Interviewer: The target is a Mur ligase C-terminal domain-containing protein from Paracoccaceae.

Target sequence: MTQAQWPARMQRLLSGRLVELAGNAELWLDGGHNPAAGEALAAHIATLPKKSTYLICGMLNTKDILGYLKPFSAHVDGLIGVSIPNEINTLSAEETVGKARAAGMHSMAAQTIGNAIQTVIQKDPNARILLCGSLYLAGEILRQNNQPKG

Starting minibinder: QEESEEEYREREKAFDEFLDSLEKTFREASDEAEKNPGMTLKEFKKMLEKKFKKIKKKYGKNEEKEAAMFYNLILDTALEDFEAESDEDEDQ

Structure prediction before any mutation:
Amino acid sequence: MTQAQWPARMQRLLSGRLVELAGNAELWLDGGHNPAAGEALAAHIATLPKKSTYLICGMLNTKDILGYLKPFSAHVDGLIGVSIPNEINTLSAEETVGKARAAGMHSMAAQTIGNAIQTVIQKDPNARILLCGSLYLAGEILRQNNQPKG
Amino acid sequence: QEESEEEYREREKAFDEFLDSLEKTFREASDEAEKNPGMTLKEFKKMLEKKFKKIKKKYGKNEEKEAAMFYNLILDTALEDFEAESDEDEDQ
Repeated sequence: MTQAQWPARMQRLLSGRLVELAGNAELWLDGGHNPAAGEALAAHIATLPKKSTYLICGMLNTKDILGYLKPFSAHVDGLIGVSIPNEINTLSAEETVGKARAAGMHSMAAQTIGNAIQTVIQKDPNARILLCGSLYLAGEILRQNNQPKG
Repeated sequence: QEESEEEYREREKAFDEFLDSLEKTFREASDEAEKNPGMTLKEFKKMLEKKFKKIKKKYGKNEEKEAAMFYNLILDTALEDFEAESDEDEDQ
């Protein structure tokens, strides 16, 4: 078997408040945070149909952020850094941006997950967006996406 | 069918409690793996399934799509972390 035996899983959000905000852009979600997860996700993105691809990323200050982000640099058009809401050990959005730039990516910060999505769709309304970098960010995204319908 | 404000708040609270339970279970599984460095992937997966079965039984009748998604994300993350830590701890 290969060295990486577990699948990198990108789960697509198909409905909810954040999906409505994204319009025609794809929202994908992953909780991985280590260099192996970054390598697996970047490899998976490389197999997908070609389109503008952006990361919205929030990570804990205890993780190897550069190692996680480095595999993405040749496969994404940019990264929007966010903090993880209500998490004391979150990196700031600006700290994440600094690491993304060190990994060779175009990057900017956003104050909220919603603002990050709006930033991407202003660049390309048909983009692929991967919300990534932490299971705890993924949980917060699911909470924000699970608002009342209608 | 229109959801009342109180029904929405109850659903939101139940969803949050479900996610909190999954996050707590992930931390417990990680702690057990750290205490048992000889644990195999098969044993770890069995432990995770046992822990999550209790949560699924408690919340499964009201399972929302996003709750099922978070469960799968936790499972994938836990398995990835287990294999990464096992490789690191196992010097050749």

Designer: Every structure and binding effect here is computed, not measured.

Interviewer: What does the replacement S30E do to the binder?

Designer: It is predicted to be tolerated, with little change. Neither serine nor glutamate at this spot in helix 1 keeps in contact with the target. The starting design remains the parent sequence, the best so far, on which the next step builds.

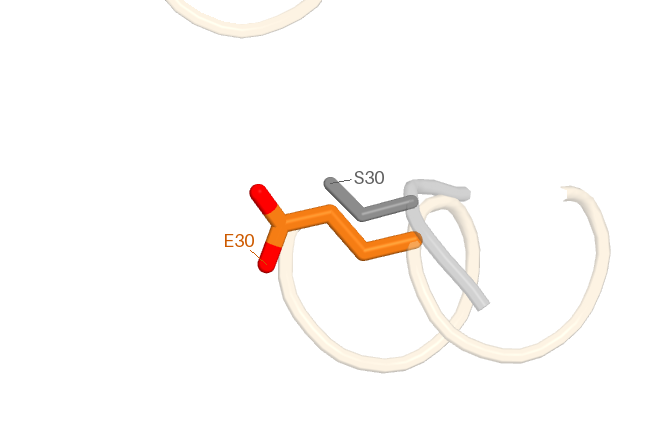
S30E, with the old side chain gray and the new one orange; target residues, otherwise blue, are too distant to be drawn. Dashes in these pictures mark polar contacts in a single prediction; the text follows the consensus of the predictions, so the two can differ.

Interviewer: And E23P together with F70S?

Designer: Predicted affinity falls sharply. In the parent sequence, Glu23 in helix 1 touches target Tyr136 and forms a salt bridge with target Arg143, while Phe70 in helix 3 covers target Leu135, Ala138, Gly139 and Leu142. The variant cannot be placed reliably. Proline may disrupt the helix and serine may leave that nonpolar patch bare, but their effects cannot be separated. Both are dropped.

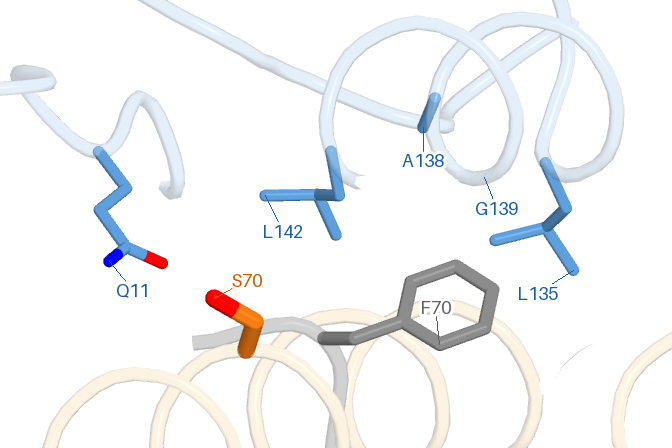
F70S beside target Gln11, Leu135, Ala138, Gly139 and Leu142.

Interviewer: How does N72S fare?

Designer: Predicted binding is about the same, so the parent sequence stands. Either side chain, on helix 3, only grazes target Gln11. Binder Glu80 gains a contact with target Ala37, to no evident benefit.

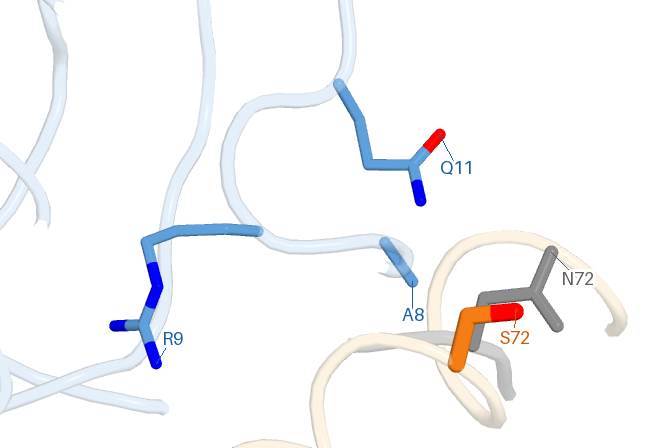
N72S near target Ala8, Arg9 and Gln11.

Interviewer: What about R27W?

Designer: It is predicted to be severely damaging. Binder Arg27, in helix 1, lies against target Tyr136 and hydrogen-bonds to it, whereas tryptophan yields no dependable binding arrangement. A bulky, rigid ring may be a poor substitute for a flexible polar chain here. Arginine stays.

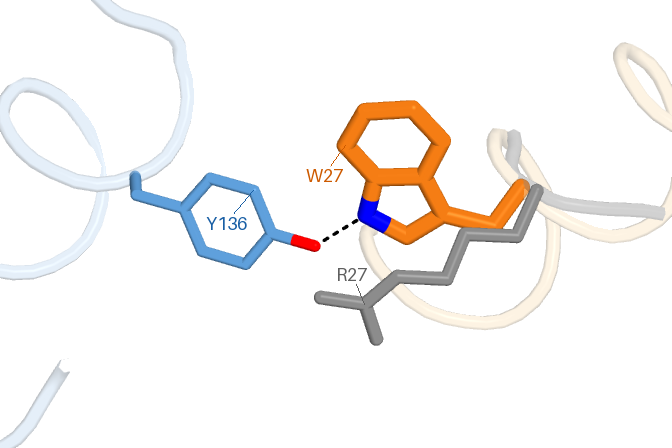
R27W next to target Tyr136.

Interviewer: Suppose L19D and D81Y come together.

Designer: Predicted binding is weaker, and neither is kept. Originally, Leu19 in binder helix 1 rests against target Arg143, and Asp81 in binder helix 3 hydrogen-bonds to target His33 and Asn34. Now the binder sits differently, its Asp19 forming a salt bridge with target Lys63 and its Tyr81 meeting target Trp6. These contacts apparently do not make up for the old ones, though either replacement could be responsible.

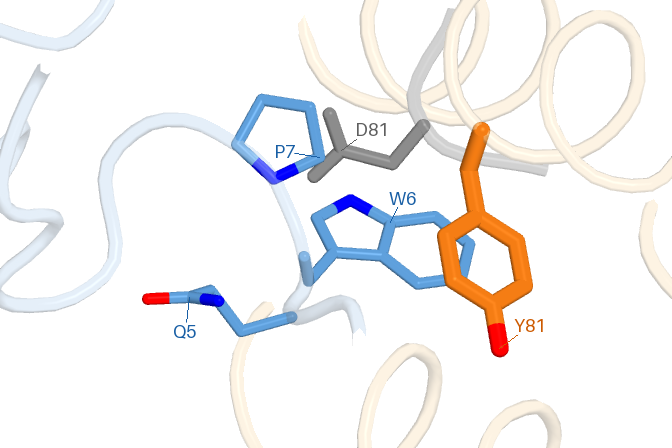
D81Y near target Gln5, Trp6 and Pro7, with the old binder laid onto the new pose.

Interviewer: What happens with I74V?

Designer: Predicted affinity rises, and this becomes the parent sequence. At this helix 3 position, both isoleucine and valine touch target Leu135. Valine is still branched and hydrophobic but one carbon smaller, so it may fit more comfortably; the contacts alone do not explain the gain.

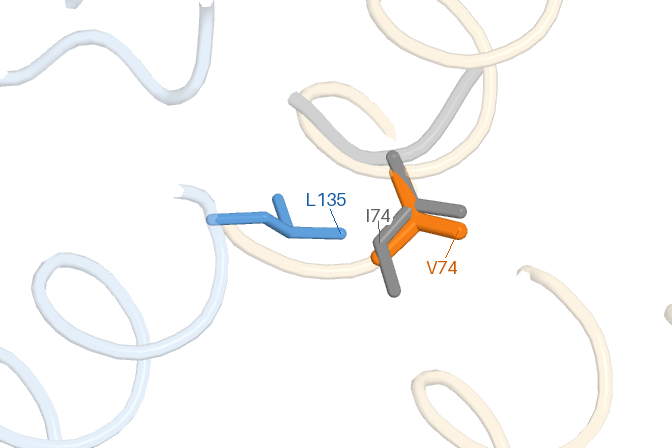
I74V beside target Leu135.

Interviewer: The next step combines F15V, E49L, K65E and A84V. What follows?

Designer: The set is predicted to be advantageous, and all four carry forward. In binder helix 1, Phe15 leans on target Leu142, Arg143 and Asn146, while the smaller Val15 has no lasting contact. Position 49, in helix 2, stays out of the interface. In helix 3, Glu65 brushes target Ser15 where lysine had no steady partner, and Val84 trades alanine's faint touch on target Asn34 for nonpolar contact with target Trp6.

Binder Tyr8 also gains a hydrogen bond to the backbone of target Asn146, and binder Arg11 settles against target Lys149 despite their like charges. No single replacement can take the credit.

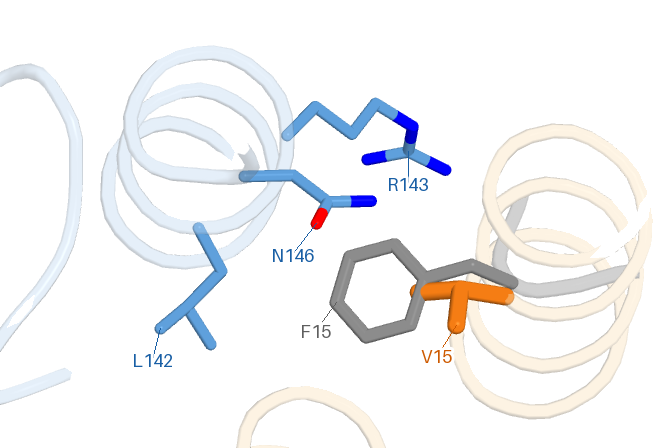
F15V with target Leu142, Arg143 and Asn146.

Interviewer: What does E66F do?

Designer: Predicted binding is far weaker, so it is discarded. Binder Glu66, in helix 3, lies against target Leu142; with phenylalanine, the binder's placement becomes uncertain. A hydrophobic neighbor might seem to welcome a ring, but perhaps this site needs something slimmer or polar.

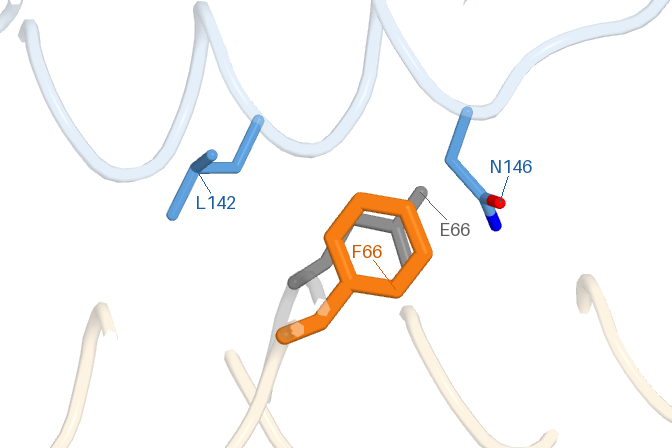
E66F near target Leu142 and Asn146.

Interviewer: And Y8I?

Designer: Predicted affinity falls steeply. Binder Tyr8, in helix 1, lies along target Asn146, Gln147 and Pro148 while making that backbone hydrogen bond. Isoleucine retains only the proline contact, and binder Glu3 loses its hydrogen bonds and packing with target Lys149. Tyrosine's ring and hydroxyl probably help hold the target's tail, and it stays.

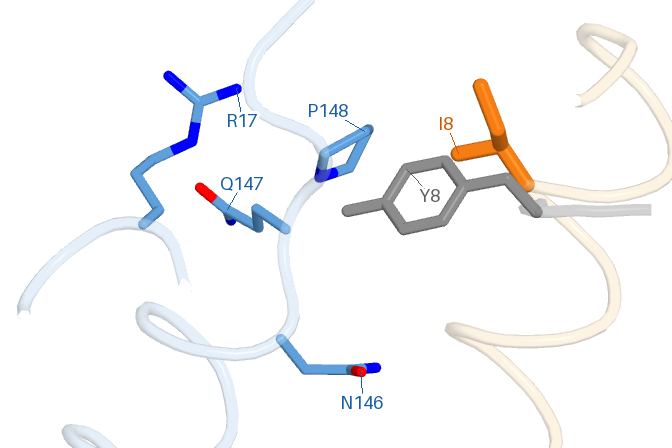
Y8I with target Arg17, Asn146, Gln147 and Pro148.

Interviewer: How about Y8E at the same position?

Designer: That is predicted to be damaging too, though less severely. Glutamate only skims target Pro148, and binder Glu3 again lets go of target Lys149. Polarity alone seems unable to replace tyrosine's reach and flat surface. The parent sequence is unchanged.

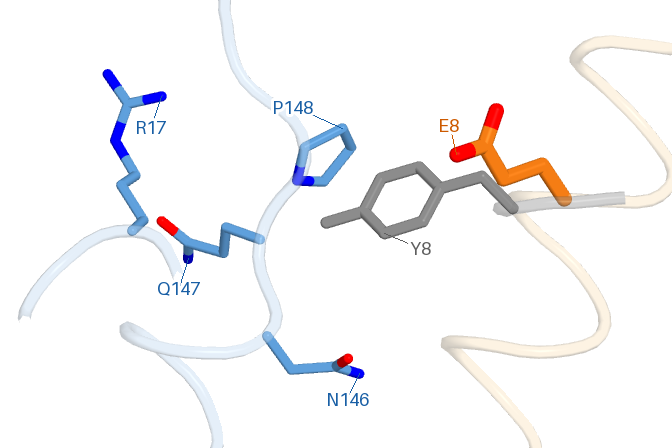
Y8E with target Arg17, Asn146, Gln147 and Pro148.

Interviewer: What comes of pairing R27E with M69I?

Designer: Predicted binding is stronger, and both join the parent sequence. Binder Arg27, which at this stage touches target Tyr136 and forms a salt bridge with target Glu87, gives way to a glutamate that hydrogen-bonds to the tyrosine. In binder helix 3, Ile69 keeps methionine's contacts with target Gln11 and Leu13 and adds target Leu142, plausibly filling the hydrophobic surface better.

Meanwhile, binder Glu65 gains contacts with target Leu13 and Leu14, including a hydrogen bond to the latter's backbone. Binder Asp76 loses its salt bridge with target Arg9, and binder Asp81 its packing against target His33. The gain could come from either replacement or both.

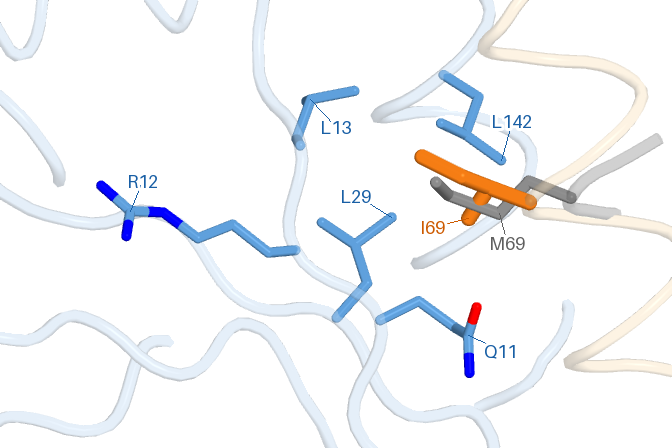
M69I among target Gln11, Arg12, Leu13, Leu29 and Leu142.

Interviewer: How does E66F behave in this parent sequence?

Designer: Again it is predicted to be severely damaging, and it is left out. Binder Glu66 here touches target Leu142 and hydrogen-bonds to target Asn145. Phenylalanine's side chain cannot make that bond, and the variant has no trustworthy position on the target.

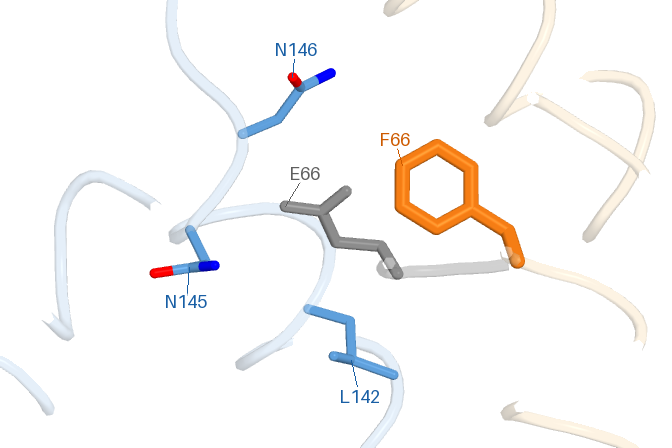
E66F near target Leu142, Asn145 and Asn146, with the variant laid onto the earlier design's pose.

Interviewer: What about E12K?

Designer: Predicted affinity rises, so the lysine is kept. In binder helix 1, Glu12 hardly reaches target Asn146, whereas Lys12 rests against it and hydrogen-bonds to the backbone of target Arg143. Lysine is longer and can donate a hydrogen bond to a carbonyl, which may outweigh the lost salt bridge between binder Asp16 and target Arg143.

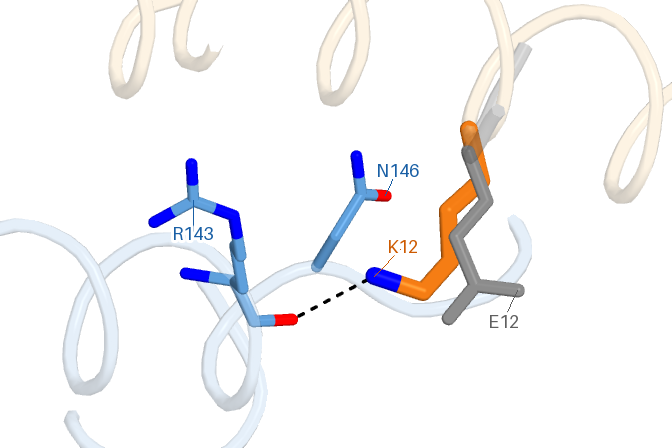
E12K beside target Arg143 and Asn146.

Interviewer: And E66F combined with E90A?

Designer: Predicted binding is much weaker, and neither is retained. Binder Phe66 does sit against target Leu142, Asn145 and Asn146, but without glutamate's hydrogen bond. Binder Lys12 loses contact with target Asn146, and binder Glu65 with target Leu13 and the Leu14 backbone. Position 90, late in helix 3, has no steady partner either way. Given its showing alone, E66F is the likelier cause.

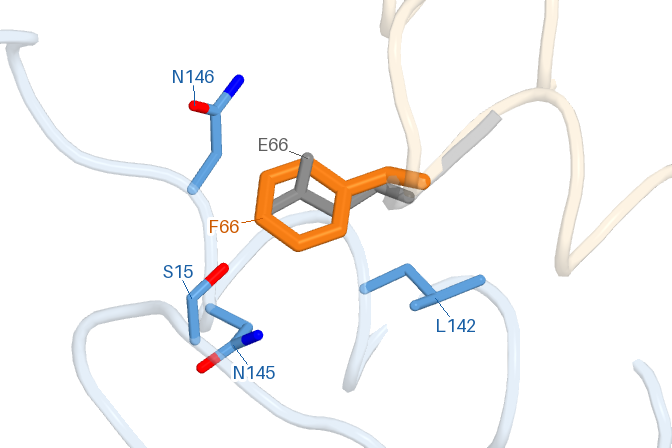
E66F with target Ser15, Leu142, Asn145 and Asn146.

Interviewer: What does K45A do?

Designer: Predicted affinity falls a long way, so lysine stays. Neither side chain at this helix 2 position holds a target contact, yet binder Lys12 loses its contact with target Asn146, and binder Asn72 its hydrogen bond to target Gln11. An indirect effect on the fold is possible, but the contacts do not explain so large a drop.

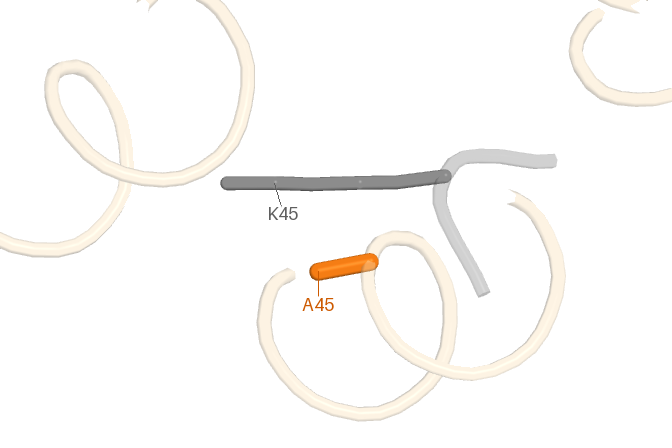
K45A, with no target residue close enough to be drawn.

Interviewer: Which design comes out best overall?

Designer: The one carrying E12K, F15V, R27E, E49L, K65E, M69I, I74V and A84V. Its predicted binding is far stronger than the starting design's, and its interface is modelled with confidence.

Final sequence: QEESEEEYRERKKAVDEFLDSLEKTFEEASDEAEKNPGMTLKEFKKMLLKKFKKIKKKYGKNEEEEAAIFYNLVLDTALEDFEVESDEDEDQ

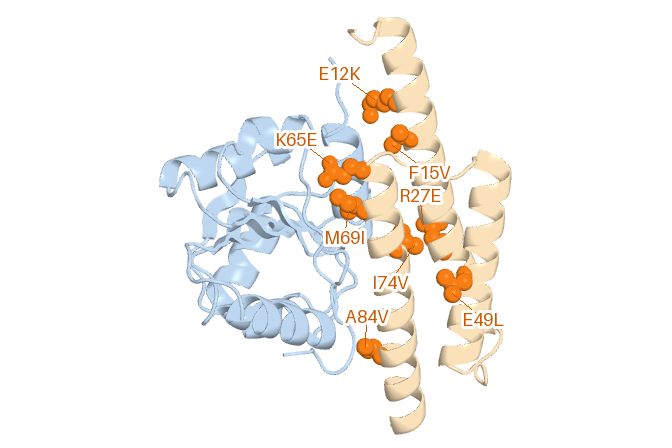
The whole final complex, with the target pale blue, the binder pale orange and side chains that differ from the start as orange spheres.

Interviewer: So what does this target want from a binder?

Designer: The predictions favor a hydrophobic center, with binder Phe26, Ile69, Phe70, Leu73 and Val74 covering target Leu13, Leu29, Leu135 and Leu142. At position 74, valine is preferred to isoleucine.

Around that center they favor specific polar partners. Binder Asp20 and Glu23 pair with target Arg143, whose backbone accepts a hydrogen bond from binder Lys12. Binder Glu27, Glu66 and Asp81 hydrogen-bond to target Tyr136, Asn145 and His33, respectively. The target's tail, from Asn146 to Lys149, is held by binder Tyr8 along with Glu3 and Arg11.

They argue against phenylalanine at binder position 66, tryptophan at 27, isoleucine or glutamate at 8, and the pairs E23P with F70S and L19D with D81Y. They also favor lysine over alanine at 45, even though it lies outside the interface.